Researcher: The target is bacterial adenylyl-sulfate kinase: MDQKSPNVKWHSYELGGLQQSGQWDYSGCIVWLTGLPASGKSSIAASLHRQLQAGGVRTTVLDGDNLRHGLNRDLGFSSEDRRENVRRTAEVAGLFAGSGSIAIAALVSPLEADRALARAIAAPLPYVEVYVNCPLAICEQRDPKGLYSKARRGEIPLFTGISAPYEKPLAPELELFSGEGDAETAAEAVIRCLQQRGIIAKQV

The starting nanobody, numbered sequentially, is: EVQLVESGGGLVQAGESLRLSCAASGSIADALLVGWYRQPPGKQREGVAAIIAGLPDVYAESVKGRFAISKANAKNTVYLQMNSLRPEDTAVYYCKVLKGTTDYWGQGTQVTVSS

Predicted structure:
């Protein structure tokens, strides 16, 4: 399987074996996590996935790096390919939300126009944009895959935050300040947001 | 460039079955997504079922357990088996194939389910 996006690594998500501790009422929706590379999107998605499944909520995680090994394997990092990456992900998120799942999309999705397209594609399904606001300096300090370091040396072209832009969301449903919190607390905030919007209701 | 032609639609009674076919003019073995969508009268088009590269097959909540999507790569054909049809399944059904960066759509086939 040929892949156009070098330096993209698979993120593992735990599936199955999870002890169900309740059965929440819920409807299908899309949770769209956006933010800089290394902002914590995948960790938050993993924690959110686990916490929802503990409540009996079906979830589907659409991780941008994982998608580039399958659905998006033919896409690079040009502005045109980044838009197509977002477009395909939104279409598929809509299919899973229409199947009654909470679809969790975790993508850098750096451009406001592309995120607006994703929201439009998802309509009229419930849609929650979550901005994972981690300052660039902190993302760069974390640098868990060494990709910021490589990008600073010019070894990775079109790297968001270094040689390609990231546009802060103007009106996200939820903004998380992830420089200091852990993924578990962040995922709890997303769940509270979903509860406040009537998407989920914990039983008893 | 791929042309898609749907067939197998028609008028049926509630509880009956239909099988839709979507014949592609070229290979679908490397398609990133093959799927069925429908547009009920006076409503927006909605996804019904899809086979997606690297993801589980997906079915709309309203059709789970009744509909089954499949593809036959040797025949360049996508199928939708529709069992236990209900009046609310009445719609124009469209086949979609994502190949490369292009979505290819058929012209649609009408399915009408009378009570």

Modeller: Every structure and binding outcome here is computed, and none is measured.

Researcher: Is complex formation favoured or disfavoured by L98Y/T101F?

Modeller: Strongly disfavoured, the predictions say. In CDR3, Leu98 rests against the target's Arg88, while Thr101 only grazes the surface. With both aromatic rings in place, no reliable binding arrangement emerges. They may crowd this charged patch, but neither can be blamed alone.

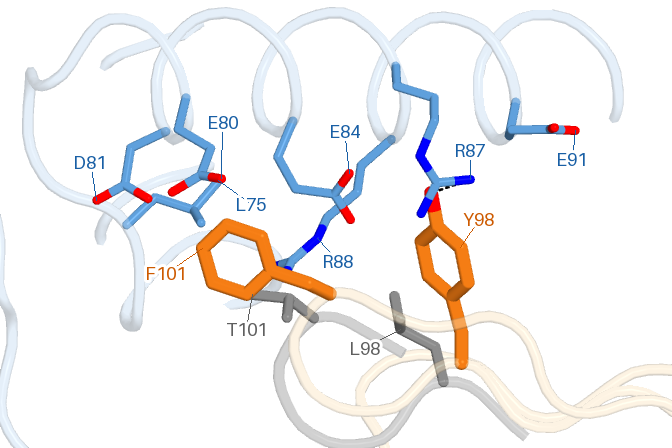
L98Y/T101F near target Glu84, Arg87 and Arg88, with old side chains gray, new ones orange and target residues blue. Throughout, dashed lines are the polar contacts of just the one model drawn; the text follows the consensus of the predictions, so the two can differ.

Researcher: Would L55T/T101R make the binder better or worse?

Modeller: Much worse, as modelled. Arg101 gains a salt bridge to target Asp81. In CDR2, however, Thr55 keeps only Phe96 of leucine's two target partners, dropping Leu62, and the binder's Ile52 loses Phe96. The new charge pair may not repay the lost hydrophobic packing.

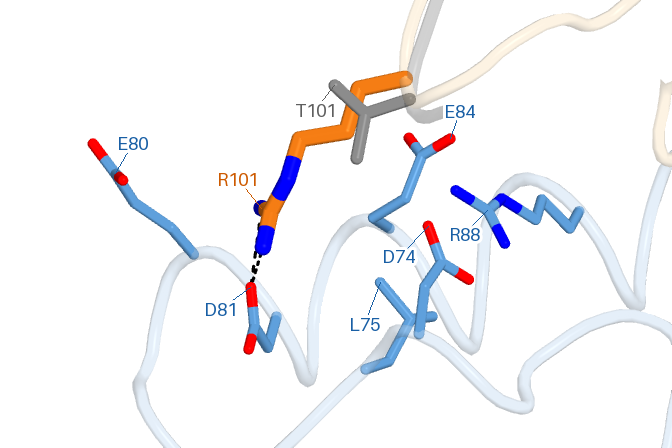
T101R with target Asp74, Asp81 and Glu84.

Researcher: Is Y59V enhancing, neutral or detrimental?

Modeller: Neutral for predicted affinity, so it is not kept. Either side chain at this CDR2 position merely brushes target Ser99. The binder's Leu32 and Lys64 lose their packing against target Arg73 and Ser99, respectively, at no evident cost.

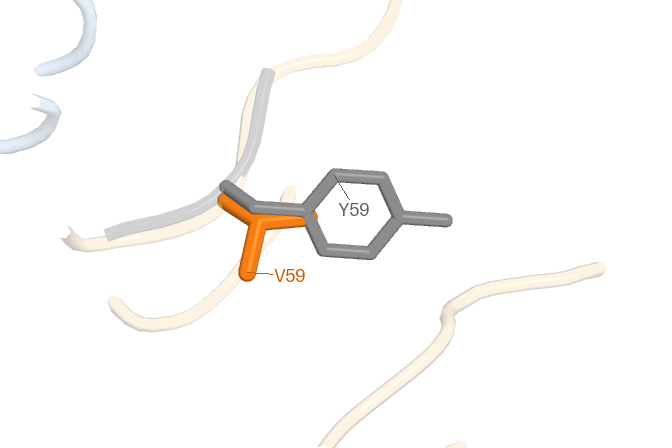
Y59V, with no target residue close enough to draw.

Researcher: Which direction does binding move with L98R?

Modeller: Sharply downward in the prediction, with no dependable pose. Leucine lies against target Arg88, and arginine would bring positive charge beside both Arg88 and Arg87. Since the tyrosine variant also fares badly, a compact nonpolar side chain may fit best.

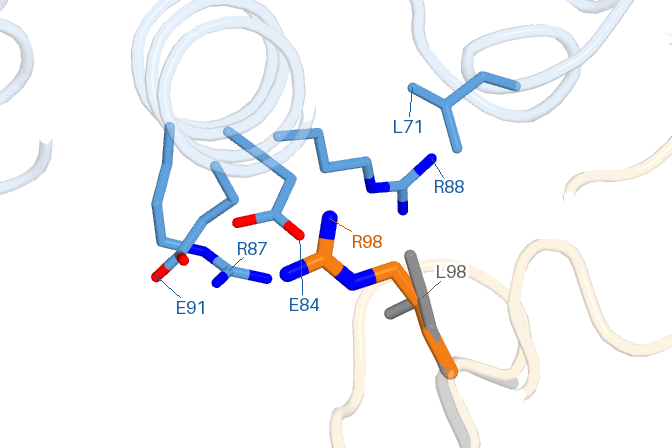
L98R laid onto the earlier pose, with target Glu84, Arg87 and Arg88.

Researcher: Does the P56E variant bind less or more avidly than the best design so far?

Modeller: Far less avidly, by prediction. Pro56 in CDR2 has only slight contact with target Phe96, yet glutamate leaves the complex unresolved. Contacts explain little here; proline's rigid ring may hold the loop in shape.

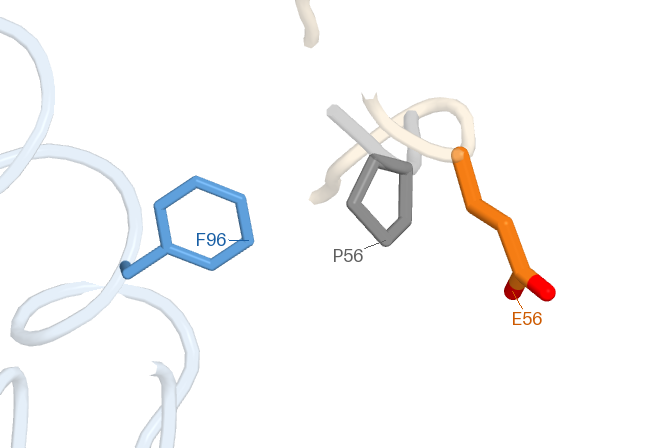
P56E laid onto the earlier pose, beside target Phe96.

Researcher: Is L55H favourable or unfavourable?

Modeller: Very unfavourable for computed binding. Leu55 sits against target Leu62 and Phe96, whereas the histidine variant finds no convincing placement. Together with the threonine variant, this suggests that the patch suits a nonpolar side chain.

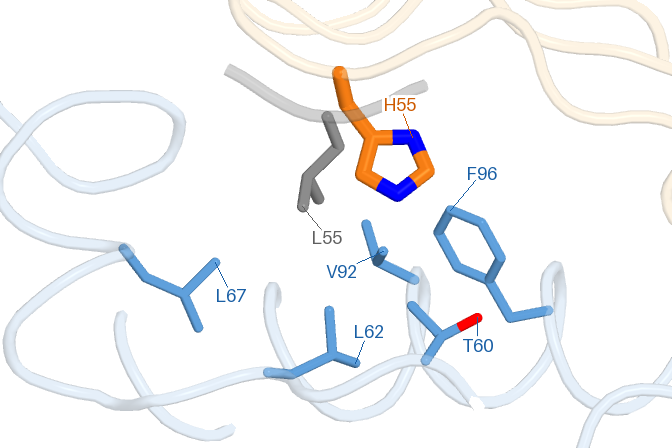
L55H laid onto the earlier pose, with target Leu62, Leu67 and Phe96.

Researcher: Does I52M/A53W favour or disfavour the complex?

Modeller: It is predicted to disfavour it heavily. In CDR2, Met52 retains isoleucine's contacts with target Val92 and Phe96. Trp53 reaches target Gly70 and Arg73, but alanine's backbone hydrogen bond to Leu71 disappears, and the binder's Leu32 loses Arg73. The bulky ring may displace its neighbours, though the swaps are not separated.

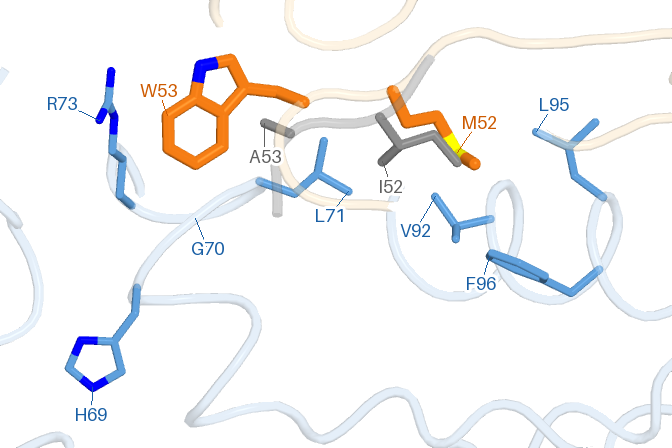
I52M/A53W with target Gly70, Leu71, Arg73, Val92 and Phe96.

Researcher: Would T102G make binding worse or better?

Modeller: Better, in the model, and this becomes the best design so far. Neither threonine nor glycine at this CDR3 position keeps a steady contact with the target. Elsewhere, the backbone of the binder's Asp30 gains a hydrogen bond to target Arg73. The effect seems indirect, perhaps because glycine lets the loops settle differently.

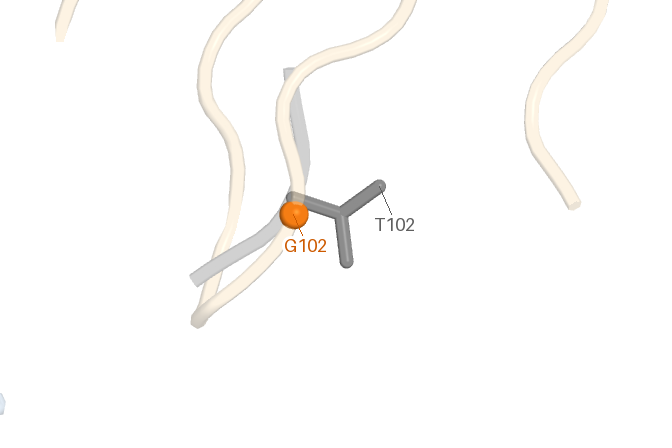
T102G, with no target residue near enough to show.

Researcher: With Gly102 carried forward, how would you classify A53P?

Modeller: Highly detrimental to predicted affinity, leaving no trustworthy pose. Ala53 now touches target Gly70 and makes its backbone hydrogen bond with Leu71. Proline has no amide hydrogen and restricts the backbone, so it may distort this part of CDR2.

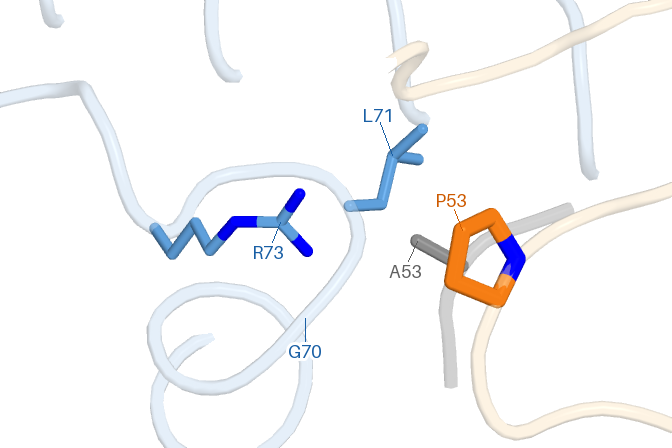
A53P laid onto the earlier pose, with target Gly70, Leu71 and Arg73.

Researcher: Which way does L32K/D103A move binding?

Modeller: Steeply downward, as computed, and the binder's position becomes uncertain. Leu32 in CDR1 lies against target Leu71 and Arg73, while Asp103 in CDR3 forms a salt bridge with Arg87. The swaps put a positive charge near one arginine and remove the other's partner, so either could hurt.

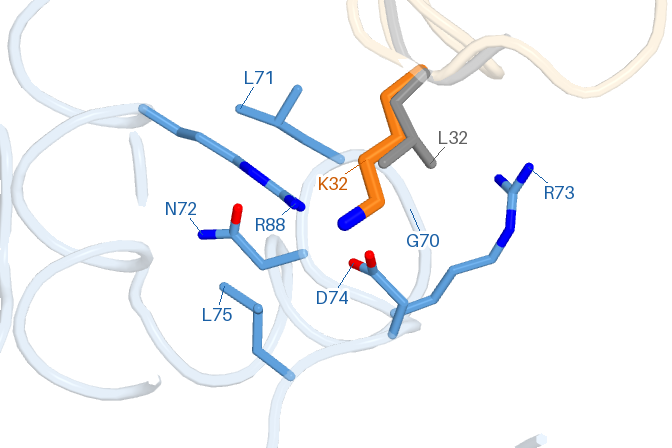
L32K laid onto the earlier pose, with target Leu71, Arg73 and Asp74.

Researcher: Does the L55F variant bind more or less avidly?

Modeller: About equally, by prediction, so the best design so far stands. Phenylalanine keeps target Leu62 and Phe96 and adds Thr60 and Leu67. Meanwhile, the binder's Ile52 and Ala53 lose their packing and hydrogen bond with target Leu71, and Asp30 loses its bond to Arg73. Gains and losses may cancel.

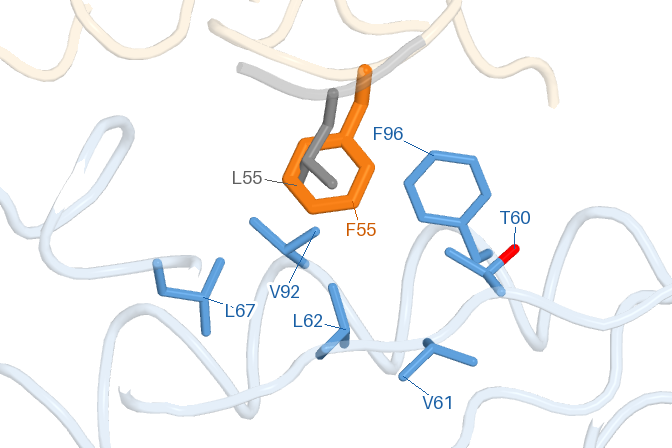
L55F with target Thr60, Leu62, Leu67 and Phe96.

Researcher: Is L33I/D103F favourable for binding or unfavourable?

Modeller: The prediction is strongly unfavourable, with no settled complex. Leu33 in CDR1 only skims target Val92 and Leu95, whereas Asp103 pairs with Arg87. Losing that salt bridge is a plausible cause, although isoleucine could contribute.

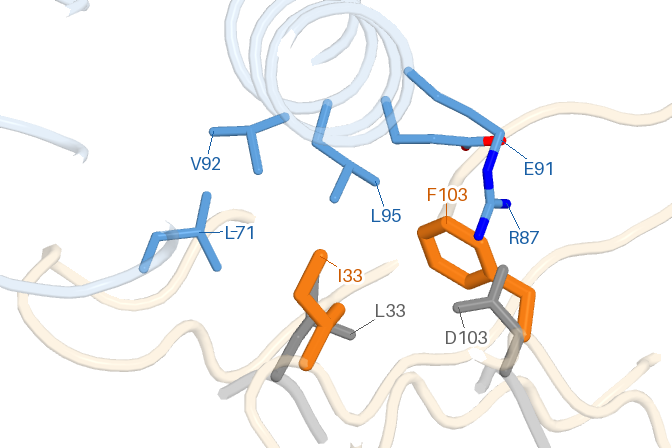
L33I/D103F with target Arg87, Glu91, Val92 and Leu95.

Researcher: Is complex formation favoured by A53Y, or disfavoured?

Modeller: Disfavoured, in the model. Tyrosine preserves the contact with target Gly70 and the backbone bond to Leu71, and it both touches and hydrogen-bonds to Arg73. But the binder's Asp30 and Leu32 lose that same arginine. As with tryptophan, a large ring seems to compete with CDR1.

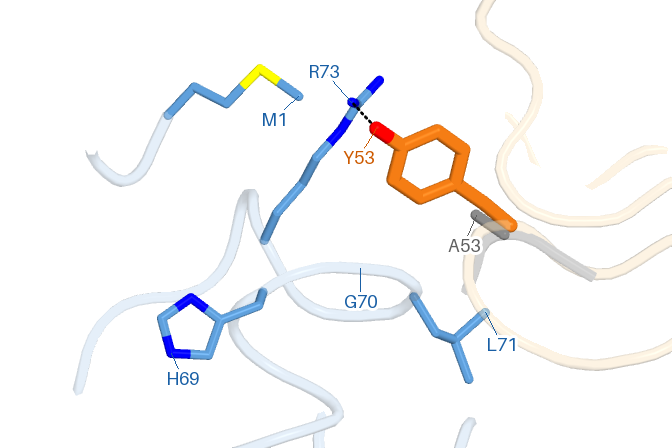
A53Y with target Gly70, Leu71 and Arg73.

Researcher: Would P56Y/V58I make this a better or worse binder?

Modeller: A far worse one is predicted, with no credible pose. Val58 in CDR2 nestles against target Leu95 and Phe96, where isoleucine might be too large. Replacing Pro56 could again unsettle the loop, and this variant cannot distinguish the two explanations.

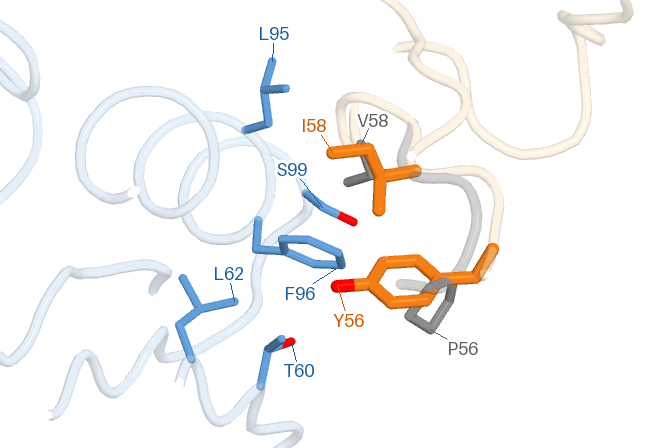
P56Y/V58I laid onto the earlier pose, with target Leu95, Phe96 and Ser99.

Researcher: Does D103L count as enhancing, neutral or detrimental?

Modeller: Severely detrimental to modelled affinity, and no firm arrangement remains. Leucine removes a possible repulsion from target Glu91, but also the salt bridge to Arg87. All three nonpolar replacements of Asp103 fare badly, this one unaccompanied, which suggests the charge pair matters.

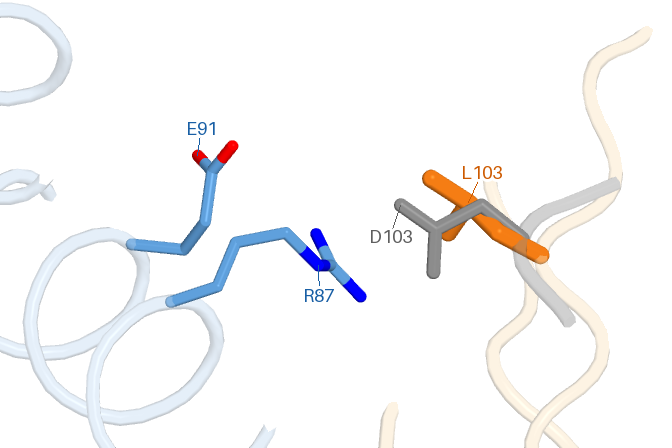
D103L beside target Arg87 and Glu91.

Researcher: Does binding go up or down with L32R?

Modeller: Far down, the prediction says, with no clear docking position. Leucine's nonpolar contact with target Leu71 and Arg73 gives way to a long, positively charged side chain. As with lysine, repulsion from Arg73 or a poor fit could be responsible.

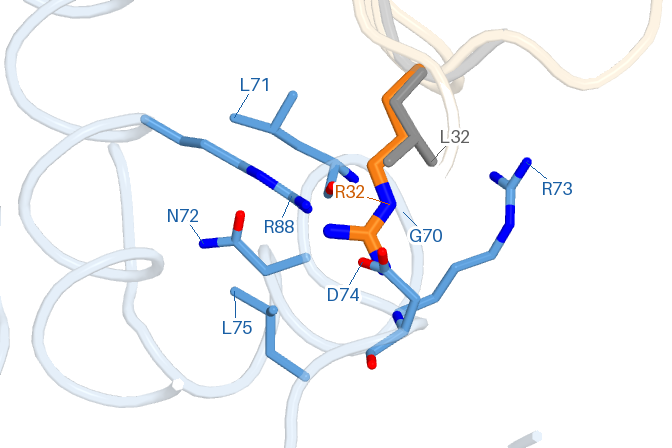
L32R laid onto the earlier pose, with target Leu71, Arg73 and Asp74.

Researcher: Does the L32I variant bind less avidly or more?

Modeller: Much less avidly, as predicted, again without a reliable pose. Isoleucine is as nonpolar as the leucine against target Leu71 and Arg73, but branches closer to the backbone. Charge therefore cannot explain every loss here; leucine's shape may matter, possibly for CDR1 itself.

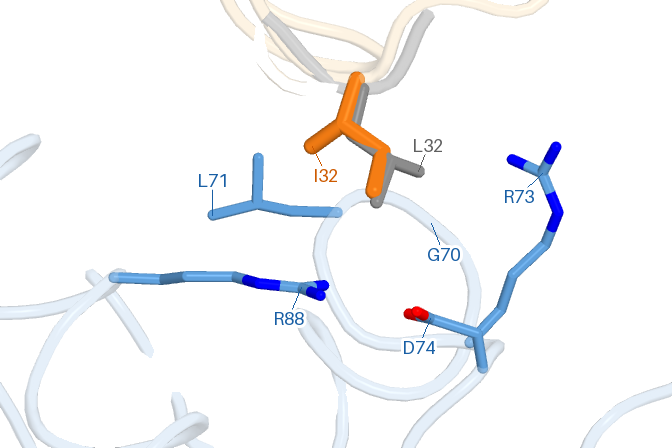
L32I with target Gly70, Leu71 and Arg73.

Researcher: Is A53V/L55F unfavourable or favourable?

Modeller: Favourable for predicted binding, making it the best design so far. Phe55 spreads across target Thr60, Leu62, Leu67 and Phe96. Val53 keeps Gly70 but gives up the backbone bond to Leu71, while the binder's Asp30 loses Arg73 and Leu32 loses both Leu71 and Arg73. Since L55F alone is neutral, valine appears to tip the balance alongside it, although the contacts do not show why.

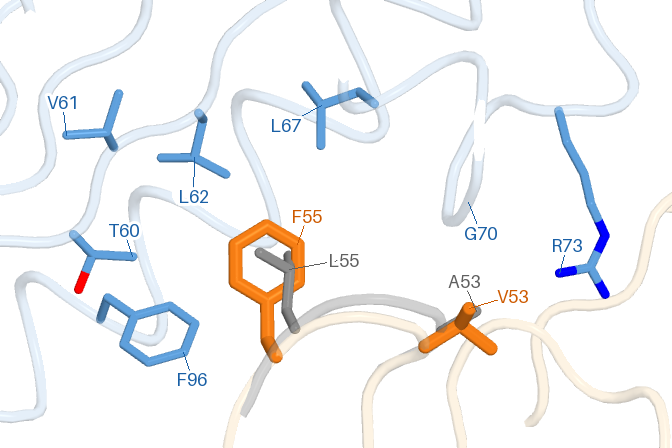
A53V/L55F with target Thr60, Leu62, Leu67, Gly70 and Phe96.

Researcher: Which design is best overall?

Modeller: The one carrying A53V/L55F/T102G, which has a confidently modelled interface and is predicted to bind far better than the start: EVQLVESGGGLVQAGESLRLSCAASGSIADALLVGWYRQPPGKQREGVAAIIVGFPDVYAESVKGRFAISKANAKNTVYLQMNSLRPEDTAVYYCKVLKGTGDYWGQGTQVTVSS

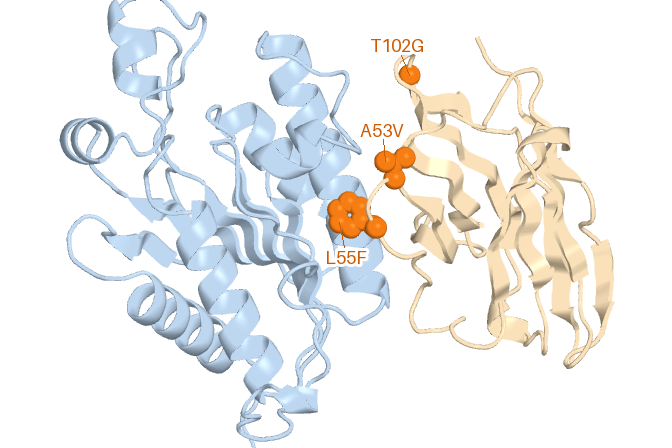
The final complex, with the target pale blue, the binder pale orange and the changed side chains as orange spheres.

Researcher: What does this target want from a binder?

Modeller: The predictions favour a nonpolar CDR2 over the target's hydrophobic patch: Ile52 on Val92, Val58 on Leu95 and Phe96, and Phe55 reaching Leu62, Leu67 and Phe96, paired with a small Val53 against Gly70.

In CDR3, they favour a compact Leu98 against target Arg88, an acidic Asp103 opposite Arg87, and glycine at 102. The binder's Lys96 and framework Tyr37 engage target Glu91, while framework Glu61 and Lys64 hydrogen-bond to the backbone of Gly98 and Ser99, though no swap probes these four.

They also favour keeping the binder's Leu32 and Pro56, despite little final contact. They disfavour polar residues at 55, aromatic rings or proline at 53, arginine at 98 and nonpolar replacements at 103.